# Designing a minibinder against a DUF3168 domain

This site poses a problem of mixed chemistry. Its strands expose hydrophobic and aromatic side chains beside a positively charged arginine, while a loop places an isoleucine among aspartates. A binder must cover the oily surface without leaving nearby polar groups short of partners.

The target is a DUF3168 domain-containing protein from Bacillaceae, possibly a single domain of it. All structures and binding effects here are computed predictions, and none is an experimental measurement.

Target sequence: MKRTSLWSLQQALYERLMSDNLLNKKITGVFDEVIEGTPYPYVTIGEPTVLPFETKTSFGEEVAIVLHCWSQYPGKKEAFEILNLILGAITKSPLVITGGFSLLKTELEQMTVIIDIDDVTRHGIIRLKFYINN

Starting binder, 77 residues: QSISYDDFKRFFRRNRDRIRRRYVRYARRNGKSRRALARFDAYLDYIADAFERGDRLDDRTFRKLVRFFRKLGLLDQ

The two are predicted to dock like this:
């Protein structure tokens, strides 16, 4: 059952990112699995991490999801621009989550850009936390 | 031939100092700057933070790490 809410959230995120015109002008696609040779820049959605929380009357979940961008533009400008577009796409309106779940809150937990081990690719990292009530 | 994700996590946690020392030797051999060492330290911090939070590394990062650590002589030699 907890796997079902994670799938619903991940699907809502994917649909929101794929439908955002500002983001999609800047990237080649949004993926959960990347094929070698996929053109830069692109976005991937990481596996969710869930921690249960409970209220007096209901069982709820804290779900963290890391989204990644991958850029080969020299410097960190493009990666940060894409991370900000991701944040904007997700927060412009509440995500619509199916399966009887209610999204209570979305928090930005981390936004950073590191240099990949190849010394060329910029890896943008945005960690979002979602509070979901059942 | 392949290492499991859980075995990789255990290796990383037990060997972080050894990993860094092997990178320093690699960086010296390949003429890498002090900036490259700082980038590698930040990269290791990212890996460690992900493991501490219980976040699974993305498949791209995991595959590249395993390949690179083998290049450094760290895994399964």

The binder meets the target mainly through helix 2, helix 3 and the loop joining them. Each mutant is made from the best design so far and compared with it.

## Y46F/R60K

Y46F/R60K is a far poorer predicted binder. On helix 2, F46 still covers the target's I114, H123 and I125, though without a hydroxyl. On helix 3, K60 keeps contact with target Y40 and W70 and adds a hydrogen bond to target Y42, but loses arginine's salt bridge to target D116. Lysine's smaller charged group may span these partners less well, although either replacement could be responsible.

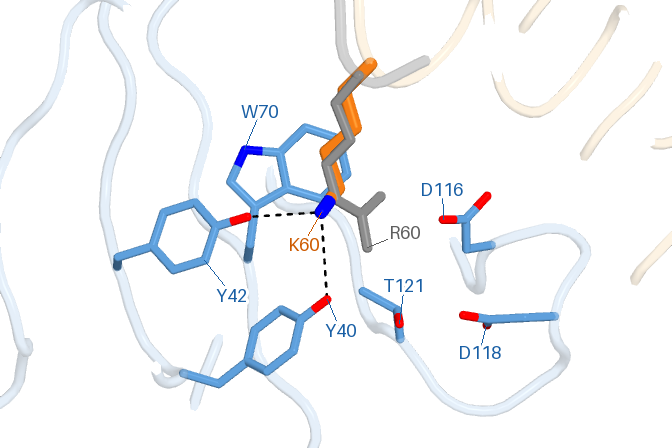
R60K near target Y40, Y42, W70 and D116, with the old side chain gray, the new one orange and target residues blue. Dashes in these pictures mark polar contacts in a single prediction; only those that persist from model to model count as bonds in the text.

## G54A/T61S

G54A/T61S ranks worse. Glycine in the binder's connecting loop makes a backbone hydrogen bond to target T49, whereas alanine only grazes that residue. The loop may need a backbone shape that glycine adopts more easily. Binder position 61 lies at the fringe of target W70 and H123 both before and after.

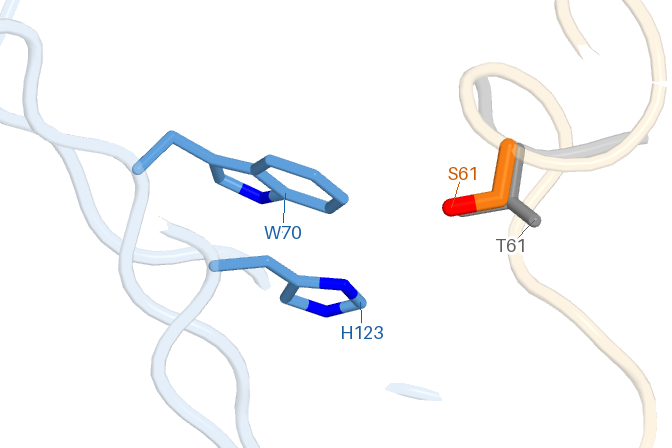
T61S beside target W70 and H123.

## Y43L/Y46E

With Y43L/Y46E, predicted affinity is much lower. The original helix 2 tyrosines rest on the target, Y43 against D116 and I117, and Y46 against I114, H123 and I125. The mutant cannot be placed reliably, so its contacts are unknown. Burying a glutamate against isoleucines would plausibly be costly.

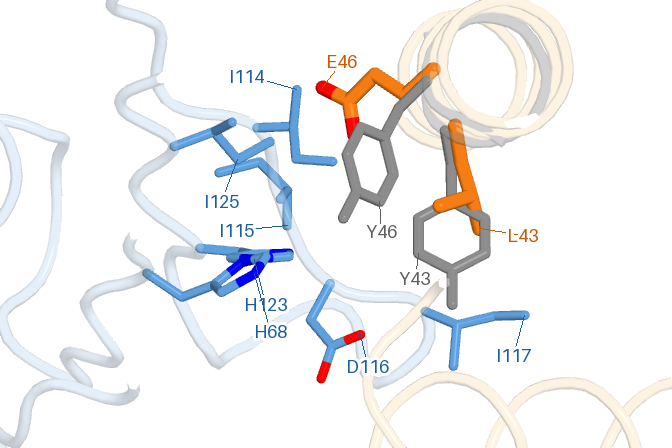
Y43L/Y46E laid onto the earlier design's pose, near target I114, D116, I117, H123 and I125.

## R53Y/F68L

R53Y/F68L ranks about the same. Binder R53 hydrogen-bonds to target Q110 but sits against the like charge of target R127. Tyrosine keeps the packing while removing both the bond and the repulsion, which may offset each other. Binder L68 touches target I117, as phenylalanine does.

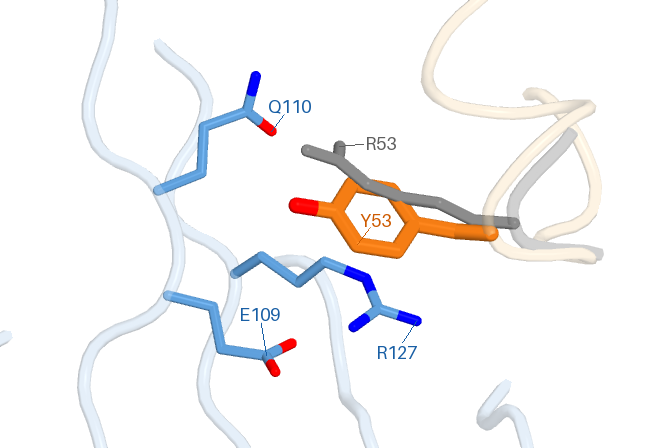
R53Y beside target Q110 and R127.

## D55I/R63G

D55I/R63G is expected to hurt. The binder's loop residue D55 hydrogen-bonds to target T49 and forms a salt bridge with target R127. Isoleucine still lies against target V66 and R127 but supplies neither polar interaction. Binder position 63 has no lasting contact either way, though glycine could weaken helix 3.

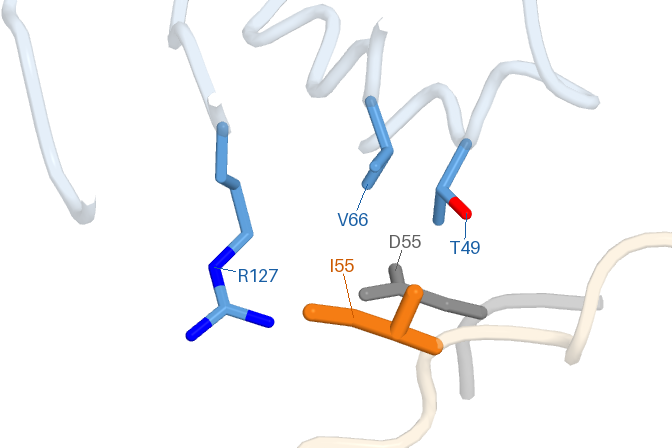
D55I among target T49, V66 and R127.

## D55N/F68L

Predicted affinity is lower for D55N/F68L. Asparagine is close to aspartate in shape and hydrogen-bonds to target R127, yet the salt bridge and the bond to target T49 disappear. Binder L68 again keeps its contact with target I117, suggesting that the missing charge matters more.

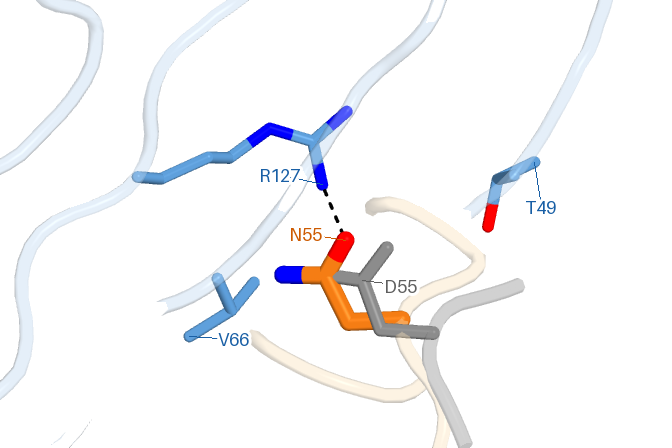
D55N among target T49, V66 and R127.

## D49R/R53L

D49R/R53L is a better predicted binder and becomes the best design so far. On helix 2, D49 has no steady partner, whereas R49 reaches target Q110. L53 gives up the hydrogen bond to Q110 but lies along target R127 without repelling it. Elsewhere, binder F40 meets target I117 and binder R60 bonds to target T121. Charge relief may contribute, but R53Y/F68L also removes that charge without a gain, so the credit stays with the pair.

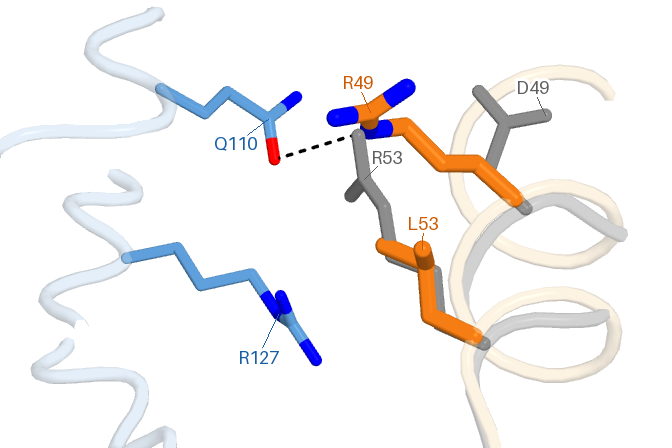
D49R/R53L beside target Q110 and R127.

## D55Y/R56E

D55Y/R56E ranks far worse. Tyrosine leans on target V66 and R127, at the expense of aspartate's salt bridge and its hydrogen bond to target T49. Added bulk seems a poor substitute for these. Binder position 56 only brushes target E47, though glutamate there also brings like charges together.

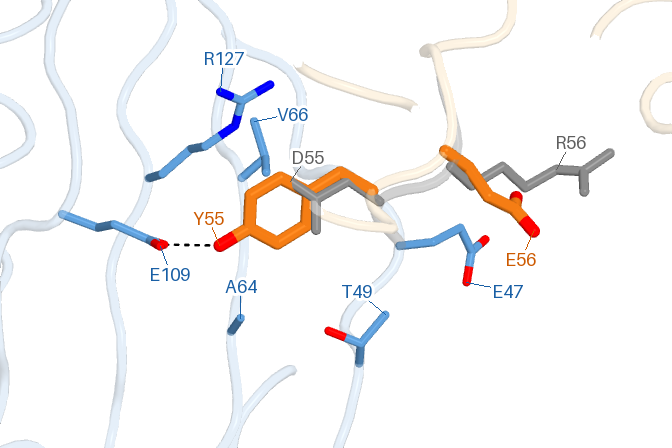
D55Y/R56E near target E47, T49, V66 and R127.

## K32R/D58A

K32R/D58A leaves predicted affinity essentially unchanged. Either basic residue at binder loop position 32 pairs with target D119. In the connecting loop, A58 keeps aspartate's contact with target W70 and also touches target H68, so a carboxylate appears unnecessary against these rings.

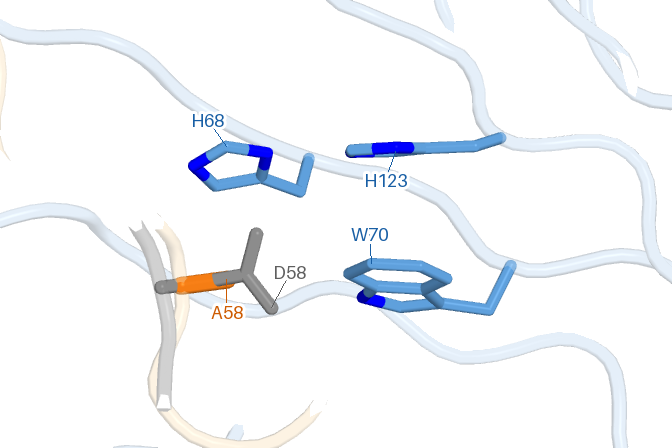
D58A near target H68, W70 and H123.

## R49A/L53T

R49A/L53T is a poorer predicted binder. Alanine no longer reaches target Q110, and threonine only skims target T49 and R127, losing leucine's packing on the arginine. This part of helix 2 probably benefits from longer side chains, though the two losses cannot be separated.

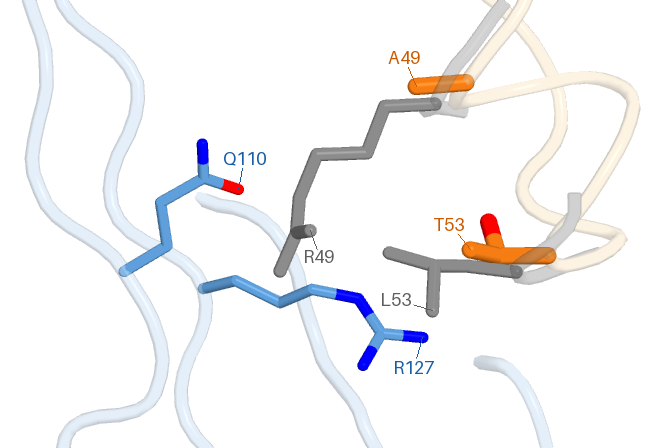
R49A/L53T near target Q110 and R127.

## Y43V/D58P

Y43V/D58P ranks better, and both replacements are carried forward. Valine keeps tyrosine's contact with target I117 while dropping the one with target D116. Proline rests against target H68 as well as W70, and may stiffen the loop before helix 3. Binder L65 now reaches target I117, and binder R60 trades its bond to target T121 for one to target Y42. A snugger hydrophobic fit is plausible, but neither replacement is tested alone.

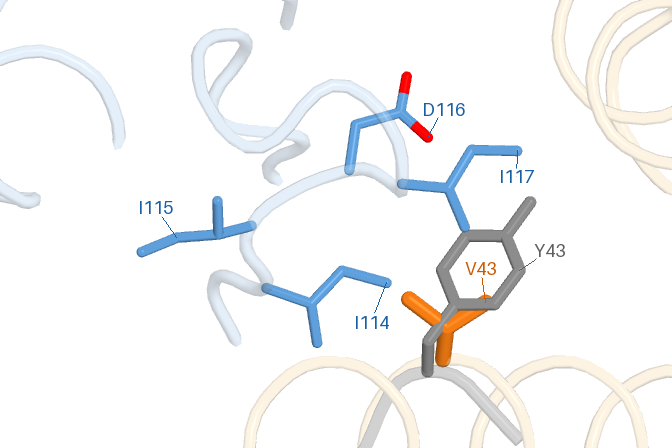
Y43V beside target I114, I115, D116 and I117.

## Y46I/D55W

Y46I/D55W is expected to hurt greatly. Isoleucine touches target I114 and I125 but loses tyrosine's contact with target H123. Tryptophan spreads over target V66, H68 and I125, abandoning aspartate's polar links to target T49 and R127. Binder G54 also loses its backbone bond to target T49, suggesting that the loop is displaced.

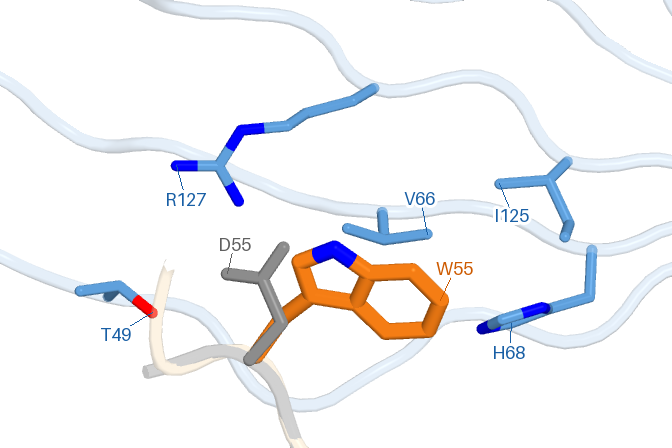
D55W among target T49, V66, H68, I125 and R127.

## R39N/D59R

For R39N/D59R, the ranking hardly moves. On helix 2, asparagine preserves arginine's contact with target I115 but loses its salt bridge to target D119. On helix 3, R59 forms a salt bridge to target E33, where aspartate has no regular partner. The changes may cancel, or both may matter little.

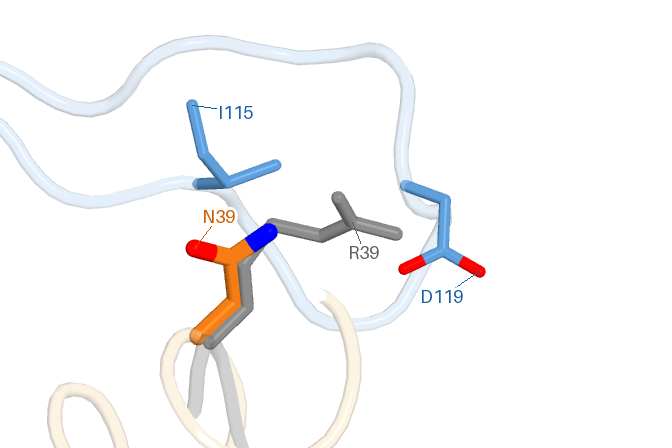
R39N near target I115 and D119.

## A36S/A50T

A36S/A50T is a comparable predicted binder. Neither helix 2 position makes sustained contact with the target before or after, so small polar side chains seem tolerated. Binder D55 loses its packing on target V66 without an evident cost.

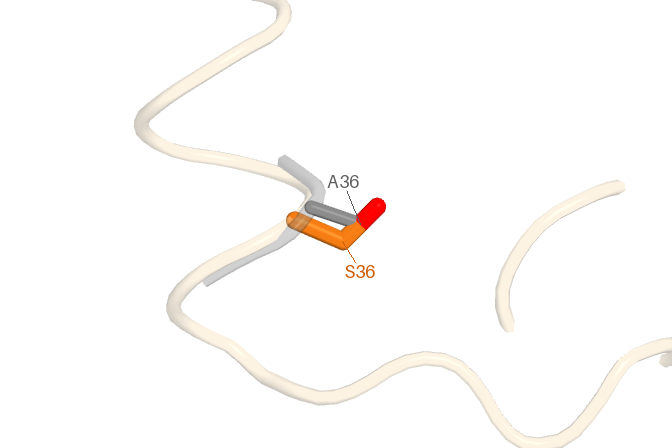
A36S, with no target residue close enough to be drawn.

## Y46F/P58T

Predicted affinity falls with Y46F/P58T. Phenylalanine keeps tyrosine's partners and adds target H68, but threonine leaves target W70 and scarcely reaches H68. The salt bridges from binder R60 to target D116 and from binder K64 to target D118 also vanish. Losing proline may shift helix 3. Y46F appears in the poorer Y46F/R60K too, but its contacts do not explain a penalty.

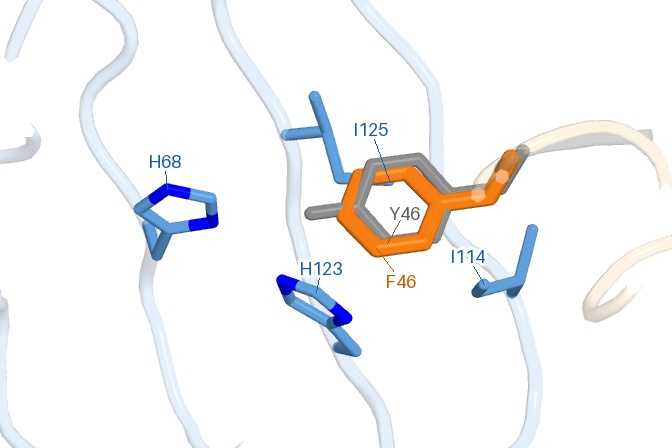
Y46F among target H68, I114, H123 and I125.

## A42D/D59R

A42D/D59R is expected to make little difference. On helix 2, aspartate presses against target I114, which alanine only grazes, although a carboxylate is a poor match for isoleucine. Binder R59 again pairs with target E33, now packing against it too. Extra contacts need not improve a design.

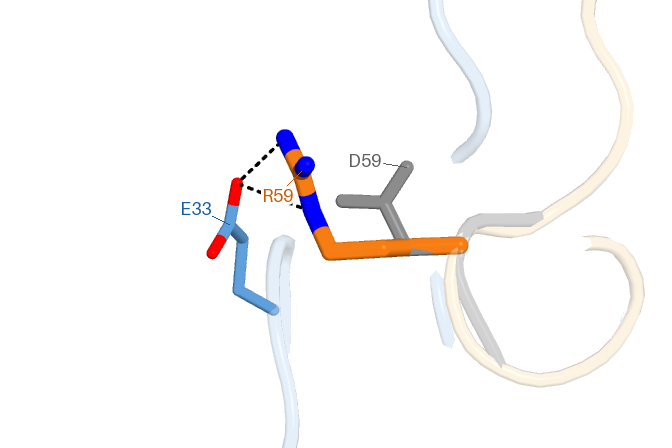
D59R beside target E33.

## The final design

The best design overall carries Y43V/D49R/R53L/D58P. It ranks far better than the start, and its interface is predicted with confidence.

Final sequence: QSISYDDFKRFFRRNRDRIRRRYVRYARRNGKSRRALARFDAVLDYIARAFELGDRLPDRTFRKLVRFFRKLGLLDQ

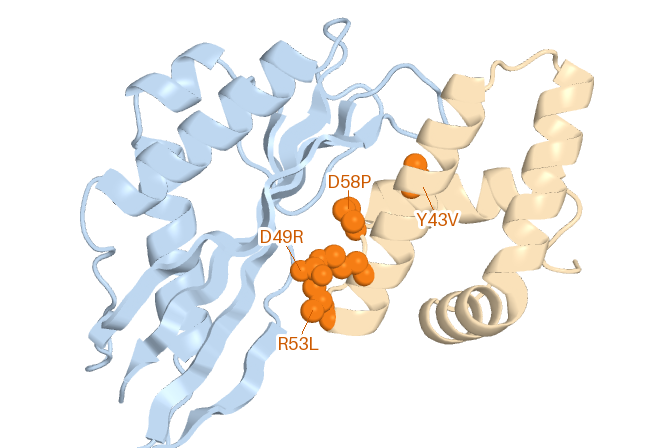
The final complex, with the target pale blue, the binder pale orange and side chains that differ from the start as orange spheres.

## What this target wants

The predictions favor a polar anchor in the binder's connecting loop: G54 bonds to target T49, and D55 engages both T49 and target R127. Every mutant lacking D55 ranks worse, though each has a second replacement.

Around this anchor they favor close packing. Binder Y46 covers target I114, H123 and I125, P58 meets target H68 and W70, and the hydrophobic F40, V43, L65 and F68 gather around target I117. Uncharged L53 beside target R127 is favored together with binder R49, whose contact with target Q110 does not persist in the final model.

The target's acidic loop is met by basic binder residues, with R60 at D116, K64 at D116 and D118, and K32 and R39 at D119. R60 also engages target Y40, Y42 and W70, while binder positions 32 and 39 appear more forgiving.

The predictions argue against neutral or bulky residues at binder position 55, giving up G54, Y46 or R60, and shortening positions 49 and 53 together. Because all replacements are tested in pairs, these preferences for individual positions remain inferences.